# Nanobody substitutions against a winged helix-turn-helix domain

A protein surface that mixes aromatic, aliphatic and charged groups poses a problem of balance: a partner must cover nonpolar area while compensating the polar groups that it strips of water. The site in this case, formed by helices and neighbouring loops, belonged to a winged helix-turn-helix domain-containing protein from Pseudomonadota. The binder was a nanobody of 121 residues.

Target sequence: MNTRLHLARARRAWPILVRAAARRSPLTYGELTAKMGLHWRAAGWFLGVIQRHCAASGEPRLQAFAVNKQTRRPGKGYAGKRGARAHEKELDRVRAHRWSKKAPF

Starting nanobody: ELQLVESGGGLVQAGGSLTVSCAASGFTFSNYLMGWSRQAPGKERELVAGISFYGSAEEADTVKGRFTISRDNAKNTLYLQMNSLKPEDTAMYYCARIDIVPKTPSAVDYWGQGTQVTVSG

Folding the sequences together gives this model.
């Protein structure tokens, strides 16, 4: 497993998700990976880095702005509550938080 | 308390199959990338399979096509299905918690006690 690769991809995804939050426009996993020139299967690895960071730092779940195309909510690997009300509350927390444009890791 | 407990190891003939499993406790399992490492006698420890919290798997080239990693986040359990086993797969197999936020040079931040897999023939 190439942890340096997944870390580098997470650093690239971070500003994309921060901009999605600023625009109040979640991205599907396919849209996010397409912006990065990656196959959609890569998303779980680098979103895991972001998820682990946000949990450790006590910040809102920035990865909540990456969603499944059909449901418009996070997929099975998302550590937060996946119900529609819970997800909307997390999106509000992410939008209200002051994010660095550059990944803090 | 953080625990990773492996089970399912044993003696198997070359060409055979074996499933090892890992019960995790003391942390939020779904927040971590997980993997399987192995160490053969006189060899360095190697990570042979990893799996994201979303279920995307990677296997080392030496085991690709033969080993399958999976996880069940509801049961806090990690699995390794090993098929077409060879004598060179003989090793102690360790459940590994992977921390790819760099705090140390190593990606693995916690190993279990291990389960022995011995392939004869």
């Amino acid at each position: 497993m190439n942890t340096r690769l997944h870390l580098a991809r997470a650093r690239r995804a971070w500003p994309i998700l921060v901009r999605a939050a600023a625009r109040r426009s979640p991205l599907t996993y396919g849209e996010l990976t397409a912006k990065m020139g990656l196959h959609w299967r890569a998303a779980g690895w680098f979103l895991g880095v972001i998820q682990r960071h946000c949990a450790a730092s006590g910040e809102p779940r920035l990865q909540a702005f990456a969603v499944n195309k059909q449901t418009r909510r996070p997929g099975k690997g998302y550590a937060g509550k996946r119900g529609a009300r819970a997800h909307e509350k997390e999106l509000d927390r992410v939008r209200a938080h002051r994010w660095s444009k550059k990944a803090p890791f | 308390e953080l625990q990773l407990v492996e089970s399912g190891g044993g003696l198997v003939q070359a060409g055979g199959s074996l499933t090892v499993s890992c019960a995790a406790s003391g942390f939020t399992f779904s927040n971590y990338l997980m993997g399987w490492s192995r160490q053969a006698p006189g060899k360095e420890r190697e990570l042979v399979a990893g799996i994201s919290f979303y279920g995307s798997a990677e296997e080392a080239d030496t085991v690709k096509g033969r080993f399958t990693i999976s996880r069940d986040n509801a049961k806090n359990t990690l699995y390794l299905q090993m098929n077409s086993l060879k004598p060179e797969d003989t090793a102690m197999y360790y459940c590994a918690r992977i921390d790819i936020v760099p705090k140390t040079p190593s990606a693995v931040d916690y190993w279990g006690q291990g389960t022995q897999v011995t392939v004869s023939g």

All structures and binding outcomes described here were computed, and none was measured. Residues are numbered sequentially along each chain, without an antibody numbering scheme. Each step altered the running best, initially the starting nanobody, and its substitutions were carried forward only if predicted binding improved.

## Step 1: Y54H and I98D

For the Y54H/I98D variant, predicted affinity declined. Binder Tyr54 in CDR2 had rested against target Tyr29 and Gly44, and binder Ile98 in CDR3 against target Met1. The variant could not be placed reliably. Both substitutions added polarity at packing positions, but their effects could not be separated.

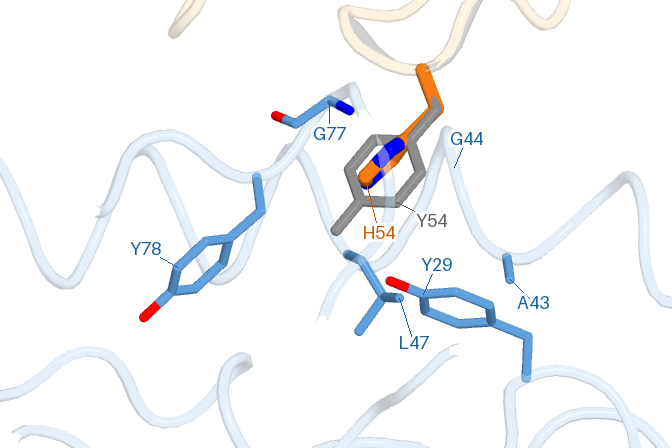
Y54H laid onto the earlier pose near target Tyr29 and Gly44, with the old side chain gray, the new one orange and target residues blue. Dashes in these pictures mark polar contacts in a single prediction; only those that persist from model to model count as bonds in the text.

## Step 2: S52W

Variant S52W gave a loss in predicted affinity. The small binder Ser52 in CDR2 had sat against target Gly44 and Trp45. With tryptophan there, no dependable binding mode emerged, suggesting too little room for an indole ring.

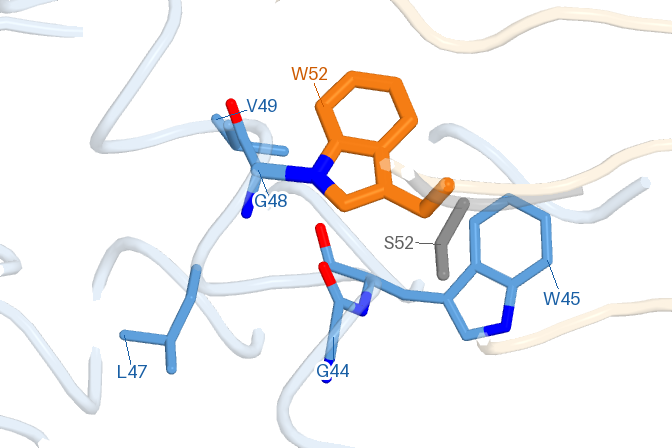
S52W beside target Gly44, Trp45 and Gly48.

## Step 3: I98R and A107I

With I98R and A107I in the binder, modelled binding worsened. The original CDR3 residues had touched target Met1 and Thr3, respectively. Either the new charge or the added bulk may have interfered, but the variant's placement was too uncertain to tell.

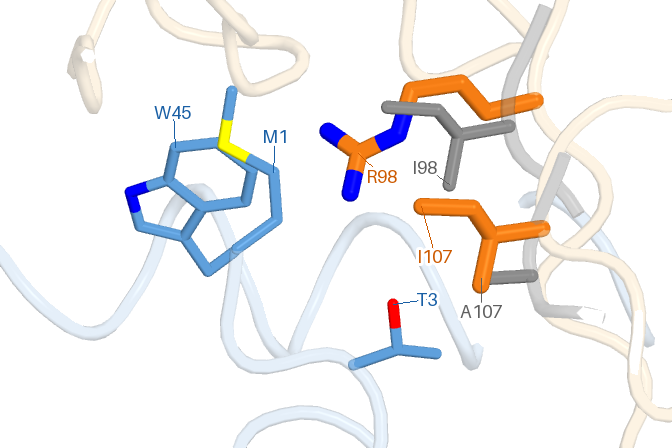
I98R and A107I with target Met1, Thr3 and Trp45.

## Step 4: S52F and I100V

The S52F and I100V substitutions were predicted to hurt binding, and no convincing complex resulted. Valine shortened binder Ile100, which had reached from CDR3 to target Thr3, His6 and Val49. Phenylalanine put another ring at binder position 52, so crowding was plausible, though not isolated.

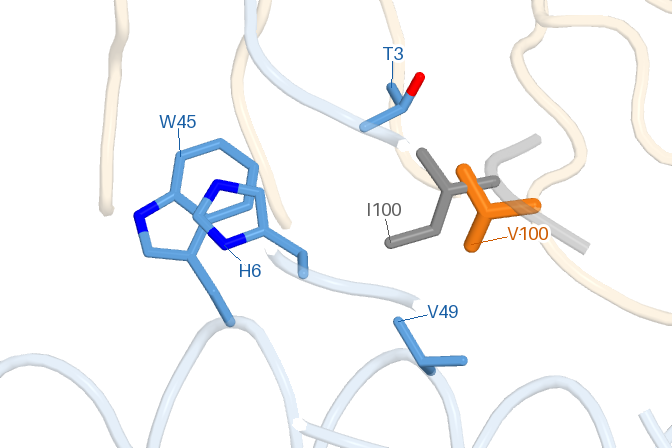
I100V among target Thr3, His6, Trp45 and Val49.

## Step 5: F53N

The computed effect of F53N on binding was strongly favorable, and the variant became the running best. Binder Phe53 in CDR2 had lain across target Leu47, Gly48, Gln51 and Gly77. Asparagine stayed against Gly48 and hydrogen-bonded to its backbone. Binder Ser52 also gained a hydrogen bond to the target Gly44 backbone, while binder Tyr54 settled onto target Leu47 and Gly48.

Glycines leave the main chain of a helix unusually accessible. The smaller, polar side chain probably exploited that access and let its neighbours fit more closely.

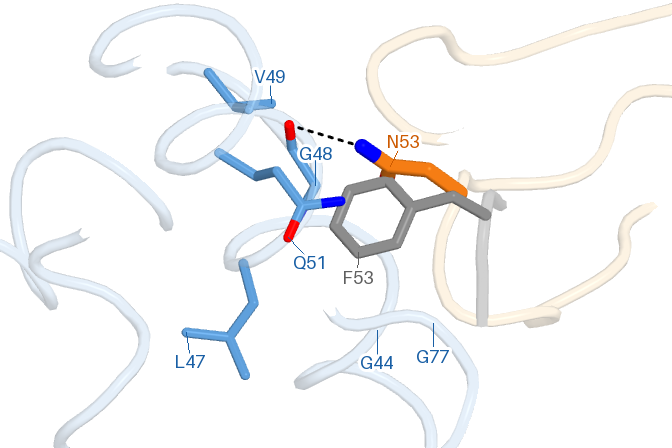
F53N with target Gly44, Leu47, Gly48 and Gln51.

## Step 6: E58V

Relative to the running best, E58V was predicted to strongly disfavor complex formation. Binder Glu58 in CDR2 had leaned on target Trp45; valine kept that contact and added target Met1. These contacts did not explain the loss.

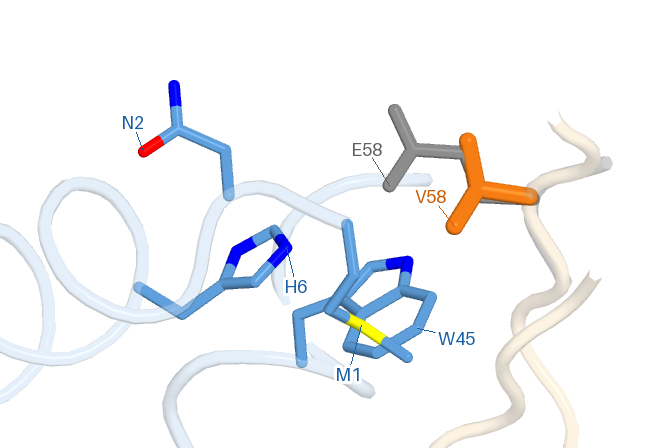
E58V near target Met1, Asn2, His6 and Trp45.

## Step 7: Y32A and P102V

For the Y32A/P102V variant, predicted affinity improved, and both substitutions were kept. Binder Tyr32 in CDR1 gave up its hydrogen bond and packing with target Arg52, while CDR3 position 102 had no persistent contact before or after.

Elsewhere, binder Asn53 reached target Gln51, and the binder Ser56 backbone hydrogen-bonded to target Trp45. Binder Ser30, Glu58 and Ile98 lost contacts with target Gln51, Trp45 and Met1, respectively. The benefit may therefore have been indirect, and neither substitution could be credited alone.

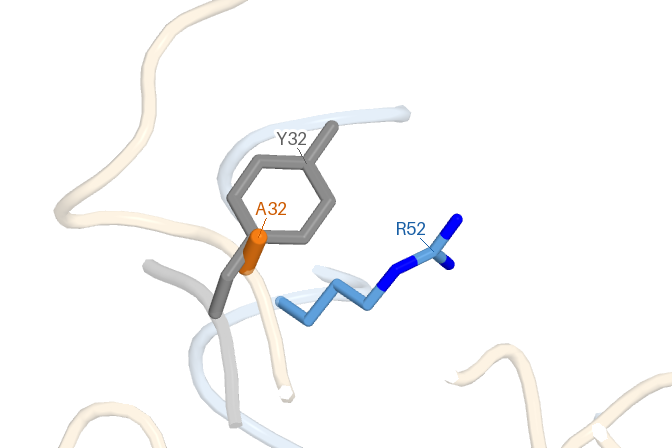
Y32A beside target Arg52.

## Step 8: L33W

Variant L33W brought a loss in predicted affinity. Binder Leu33 in CDR1 had touched target Trp45 and Gly48, whereas tryptophan spread over target Met1, Thr3, His6, Trp45 and Val49. Among other rearrangements, the hydrogen bond between the binder Ser56 backbone and target Trp45 disappeared. Broader coverage perhaps came at the expense of the CDR2 fit.

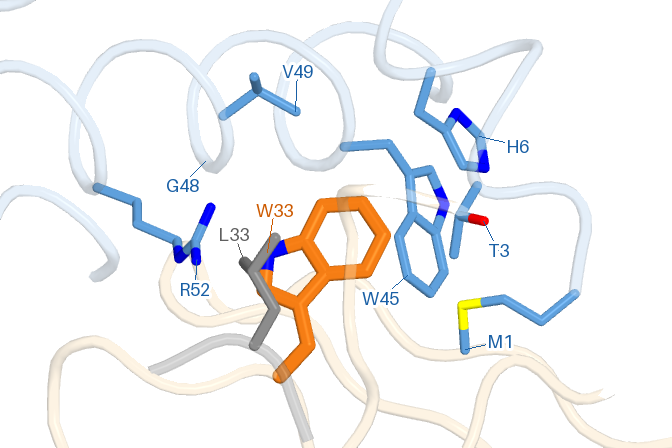
L33W with target Met1, Thr3, His6, Trp45 and Val49.

## Step 9: Y54I

With Y54I in the binder, modelled binding worsened sharply. Isoleucine preserved the tyrosine's contacts with target Gly44, Leu47, Gly48 and Gly77, but fell short of Gln51 and Tyr78. Its shorter reach or its branching close to the backbone may have suited this surface poorly.

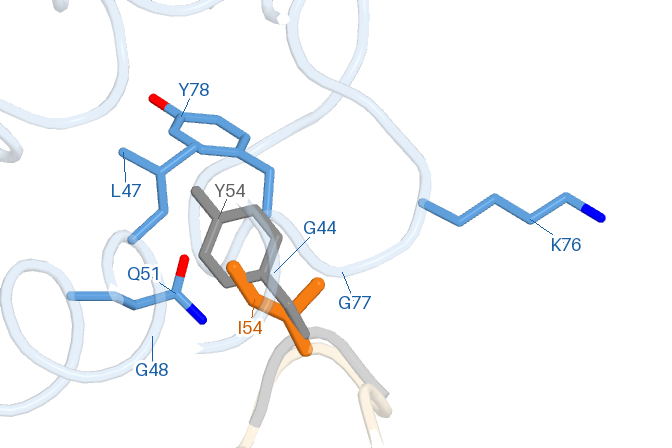
Y54I with target Gly44, Leu47, Gln51, Gly77 and Tyr78.

## Step 10: S52D and Y54L

The S52D and Y54L substitutions were predicted to hurt binding severely. Binder Asp52 hydrogen-bonded to the backbone of target Trp45 instead of Gly44, and binder Leu54 touched only target Gly44. Binder Asn53 moved its hydrogen bond from the backbone of target Gly48 to that of Gly77. A carboxylate is costly to bury and may have disturbed the loop, although the pairing left the cause open.

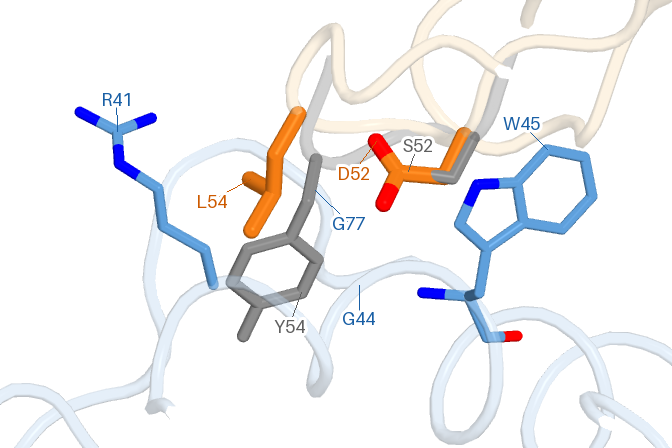
S52D and Y54L near target Gly44, Trp45 and Gly77, with the old binder laid onto the new pose.

## Step 11: S56F and E59Y

The computed effect of S56F and E59Y, both in CDR2, was highly detrimental. Binder Phe56 kept its backbone hydrogen bond to target Trp45 and extended to target Trp40 and Arg41, while binder position 59 only grazed target Met1 in either form. Binder Asn53, however, lost its hold on target Gly48 and Gln51, which probably outweighed the added packing.

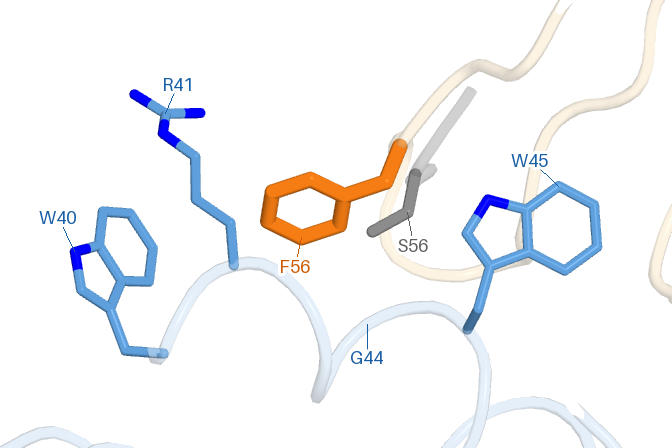
S56F with target Trp40, Arg41, Gly44 and Trp45.

## Step 12: L33Q and Y54D

Relative to the running best, L33Q with Y54D seemed in the prediction to greatly disfavor complex formation. Binder Gln33 added a hydrogen bond to the target Trp45 backbone, but binder Asp54 merely brushed target Gly44 and Gly77. The nanobody shifted, and its Asn53 parted from target Gly48 and Gln51. A short, charged side chain was probably a poor replacement for the ring's packing surface.

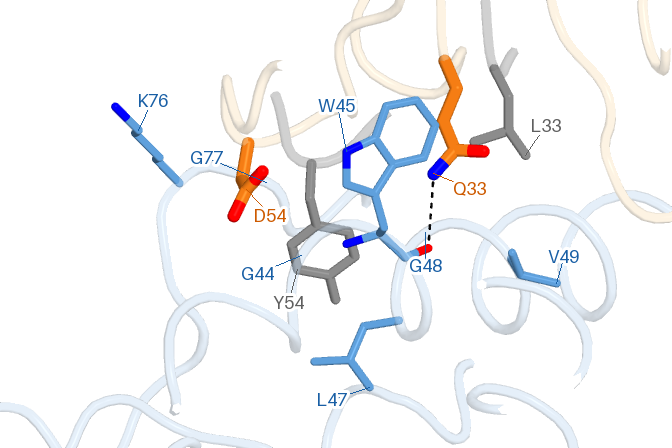
L33Q and Y54D with target Gly44, Trp45, Gly48 and Gly77.

## Step 13: S52F and I100A

For the S52F/I100A variant, predicted affinity declined steeply, and no trustworthy orientation was found. The binder lost the Ser52 hydroxyl, which had offered a bonding partner to target Gly44, and most of the Ile100 side chain, which had covered target Thr3, His6, Leu7 and Val49. Either loss could have contributed.

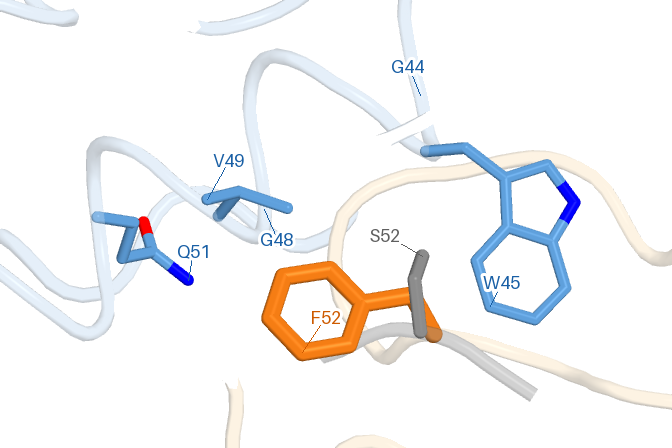
S52F near target Gly44, Trp45 and Gly48.

## Step 14: N53F and D109Y

The N53F and D109Y substitutions were expected to hurt binding badly, and the geometry of the complex was unresolved. Binder Asp109 in CDR3 had only skimmed target Arg52. Suspicion therefore fell more on the loss of binder Asn53 and its hydrogen bond to target Gly48.

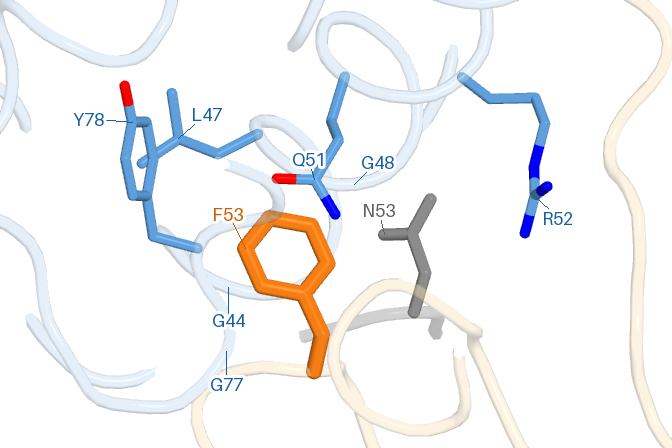
N53F with target Leu47, Gly48, Gln51 and Arg52.

## Step 15: S52K and E59D

With S52K and E59D in the binder, modelled binding worsened greatly, leaving no credible docked arrangement. Binder Glu59 had made only marginal contact with target Met1. The likelier cause was the long, charged lysine, placed where serine had fitted against target Gly44 and Trp45.

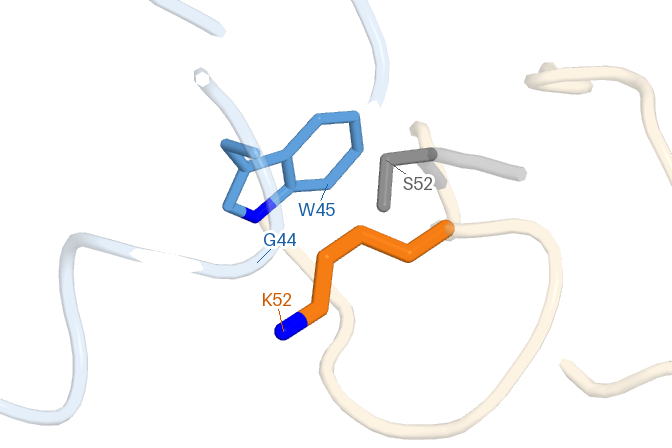
S52K beside target Gly44 and Trp45.

## Step 16: Y54L and I100F

The Y54L and I100F substitutions were predicted to help binding, and both entered the running best. Binder Leu54 lay against target Gly44, Leu47, Gly48 and Gly77, while binder Phe100 exchanged contact with target His6 for Arg4. The backbones of binder Val102 and Thr104 gained hydrogen bonds to target Arg4, and binder Asn31 bonded to target Gln51, although binder Glu58 lost its bond to target Asn2.

Leucine touched the same residues as isoleucine had in step 9, so losing target Gln51 and Tyr78 was not necessarily decisive there. Side-chain shape, or compensation from CDR3, may have made the difference.

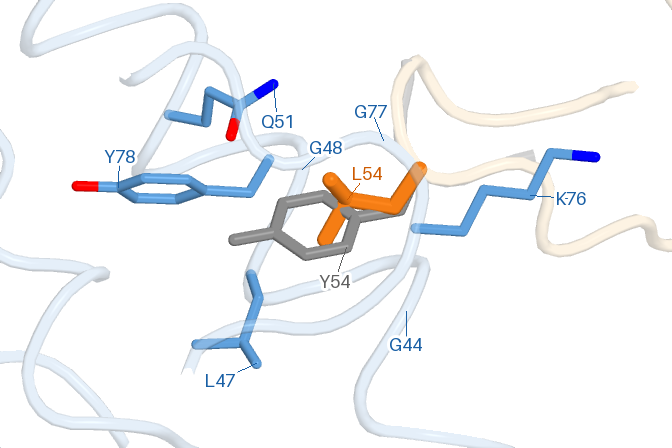
Y54L with target Gly44, Leu47, Gly48 and Gly77.

## Step 17: N31Q and S56L

The computed effect of N31Q and S56L was strongly detrimental, and the variant had no well-defined position on the target. Binder Asn31 in CDR1 had hydrogen-bonded to target Gln51, and binder Ser56 had nestled against target Gly44 and Trp45. Longer side chains may have spoiled the spacing at either site.

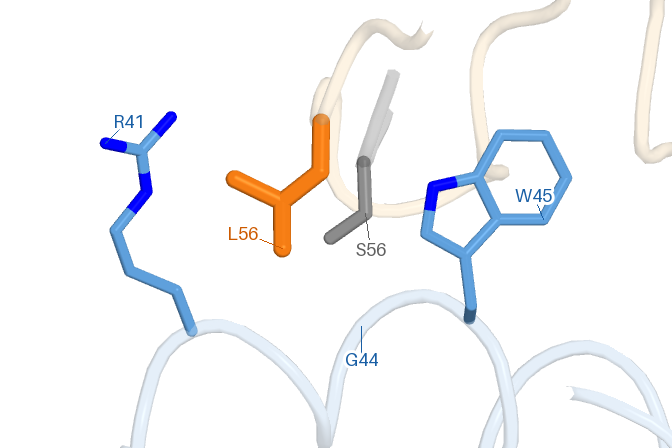
S56L near target Arg41, Gly44 and Trp45.

## Step 18: N53F

Relative to the running best, N53F alone was predicted to disfavor complex formation by a wide margin. The ring spread across target Gly44, Leu47, Gly48, Gln51 and Gly77 but could not replace asparagine's hydrogen bond. The nanobody moved, and its Ser52 lost the bond to target Gly44. This mirrored step 5 and suggested that backbone recognition mattered more here than breadth of contact.

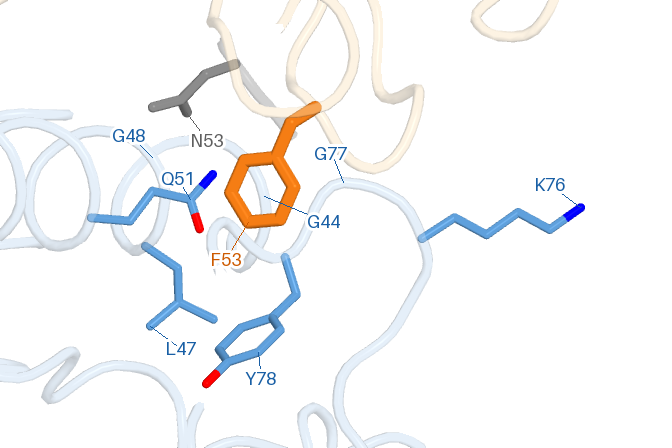
N53F with target Gly44, Leu47, Gly48, Gln51 and Gly77.

## Step 19: F100L and V102S

Variant F100L/V102S gave a gain in predicted affinity and became the running best. Binder Leu100 retained target Thr3 and Val49 and traded Arg4 and Leu7 for Trp45; binder Ser102 made no lasting contact. CDR3 lost backbone hydrogen bonds to target Thr3 and Arg4, along with the salt bridge from its Asp99 to target Arg52.

In return, binder Glu58 regained target Trp45 and its bond to the target Asn2 backbone, and binder Val101 met target Phe105. Better packing around Trp45 may have outweighed the losses, though neither substitution was tested alone.

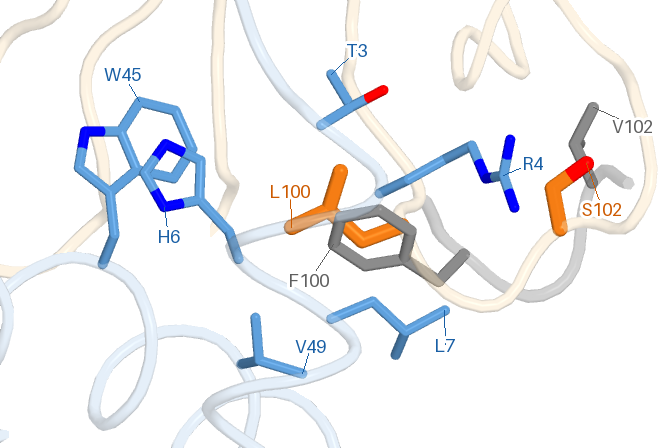
F100L and V102S with target Thr3, Arg4, Trp45 and Val49.

## The resulting design

The best design overall carried Y32A, F53N, Y54L, I100L and P102S relative to the start. It was predicted to bind far better, and its interface was modelled with confidence.

Final nanobody: ELQLVESGGGLVQAGGSLTVSCAASGFTFSNALMGWSRQAPGKERELVAGISNLGSAEEADTVKGRFTISRDNAKNTLYLQMNSLKPEDTAMYYCARIDLVSKTPSAVDYWGQGTQVTVSG

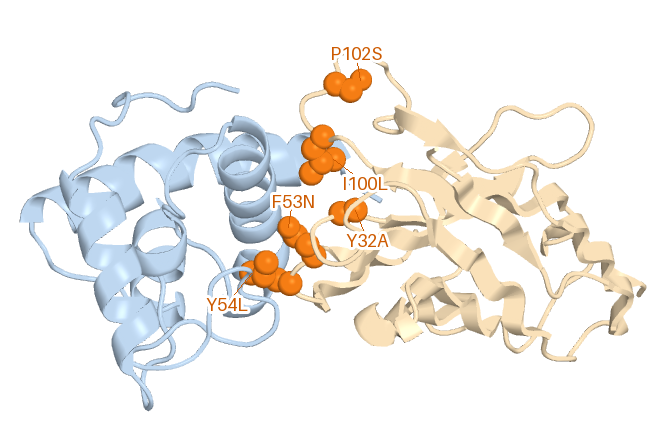
The whole final complex, with the target pale blue, the binder pale orange and side chains that differ from the start as orange spheres.

## What the target asked of a binder

The predictions favored a CDR2 that fitted closely against the target helix bearing Gly44, Trp45 and Gly48. Small polar residues carried this fit: binder Ser52 and Asn53 hydrogen-bonded to the glycine backbones, and Ser56 bonded through its own backbone to target Trp45. Asparagine at binder position 53 had the clearest support. At position 58, glutamate, which finally bonded to target Asn2 and His6, was much preferred to valine.

Around this polar core, the predictions favored nonpolar packing of suitable shape: leucine over tryptophan at binder position 33, tyrosine or leucine at 54, and leucine at 100. The last two leucines succeeded only in paired substitutions. The contact between binder Tyr32 and target Arg52 appeared dispensable.

The predictions disfavored phenylalanine at binder position 53, isoleucine at 54 and, mostly on paired evidence, bulk or charge at 52, aspartate at 54 and large side chains at 56. Extra contact did not improve predicted binding when it displaced the hydrogen bonds between CDR2 and the helix.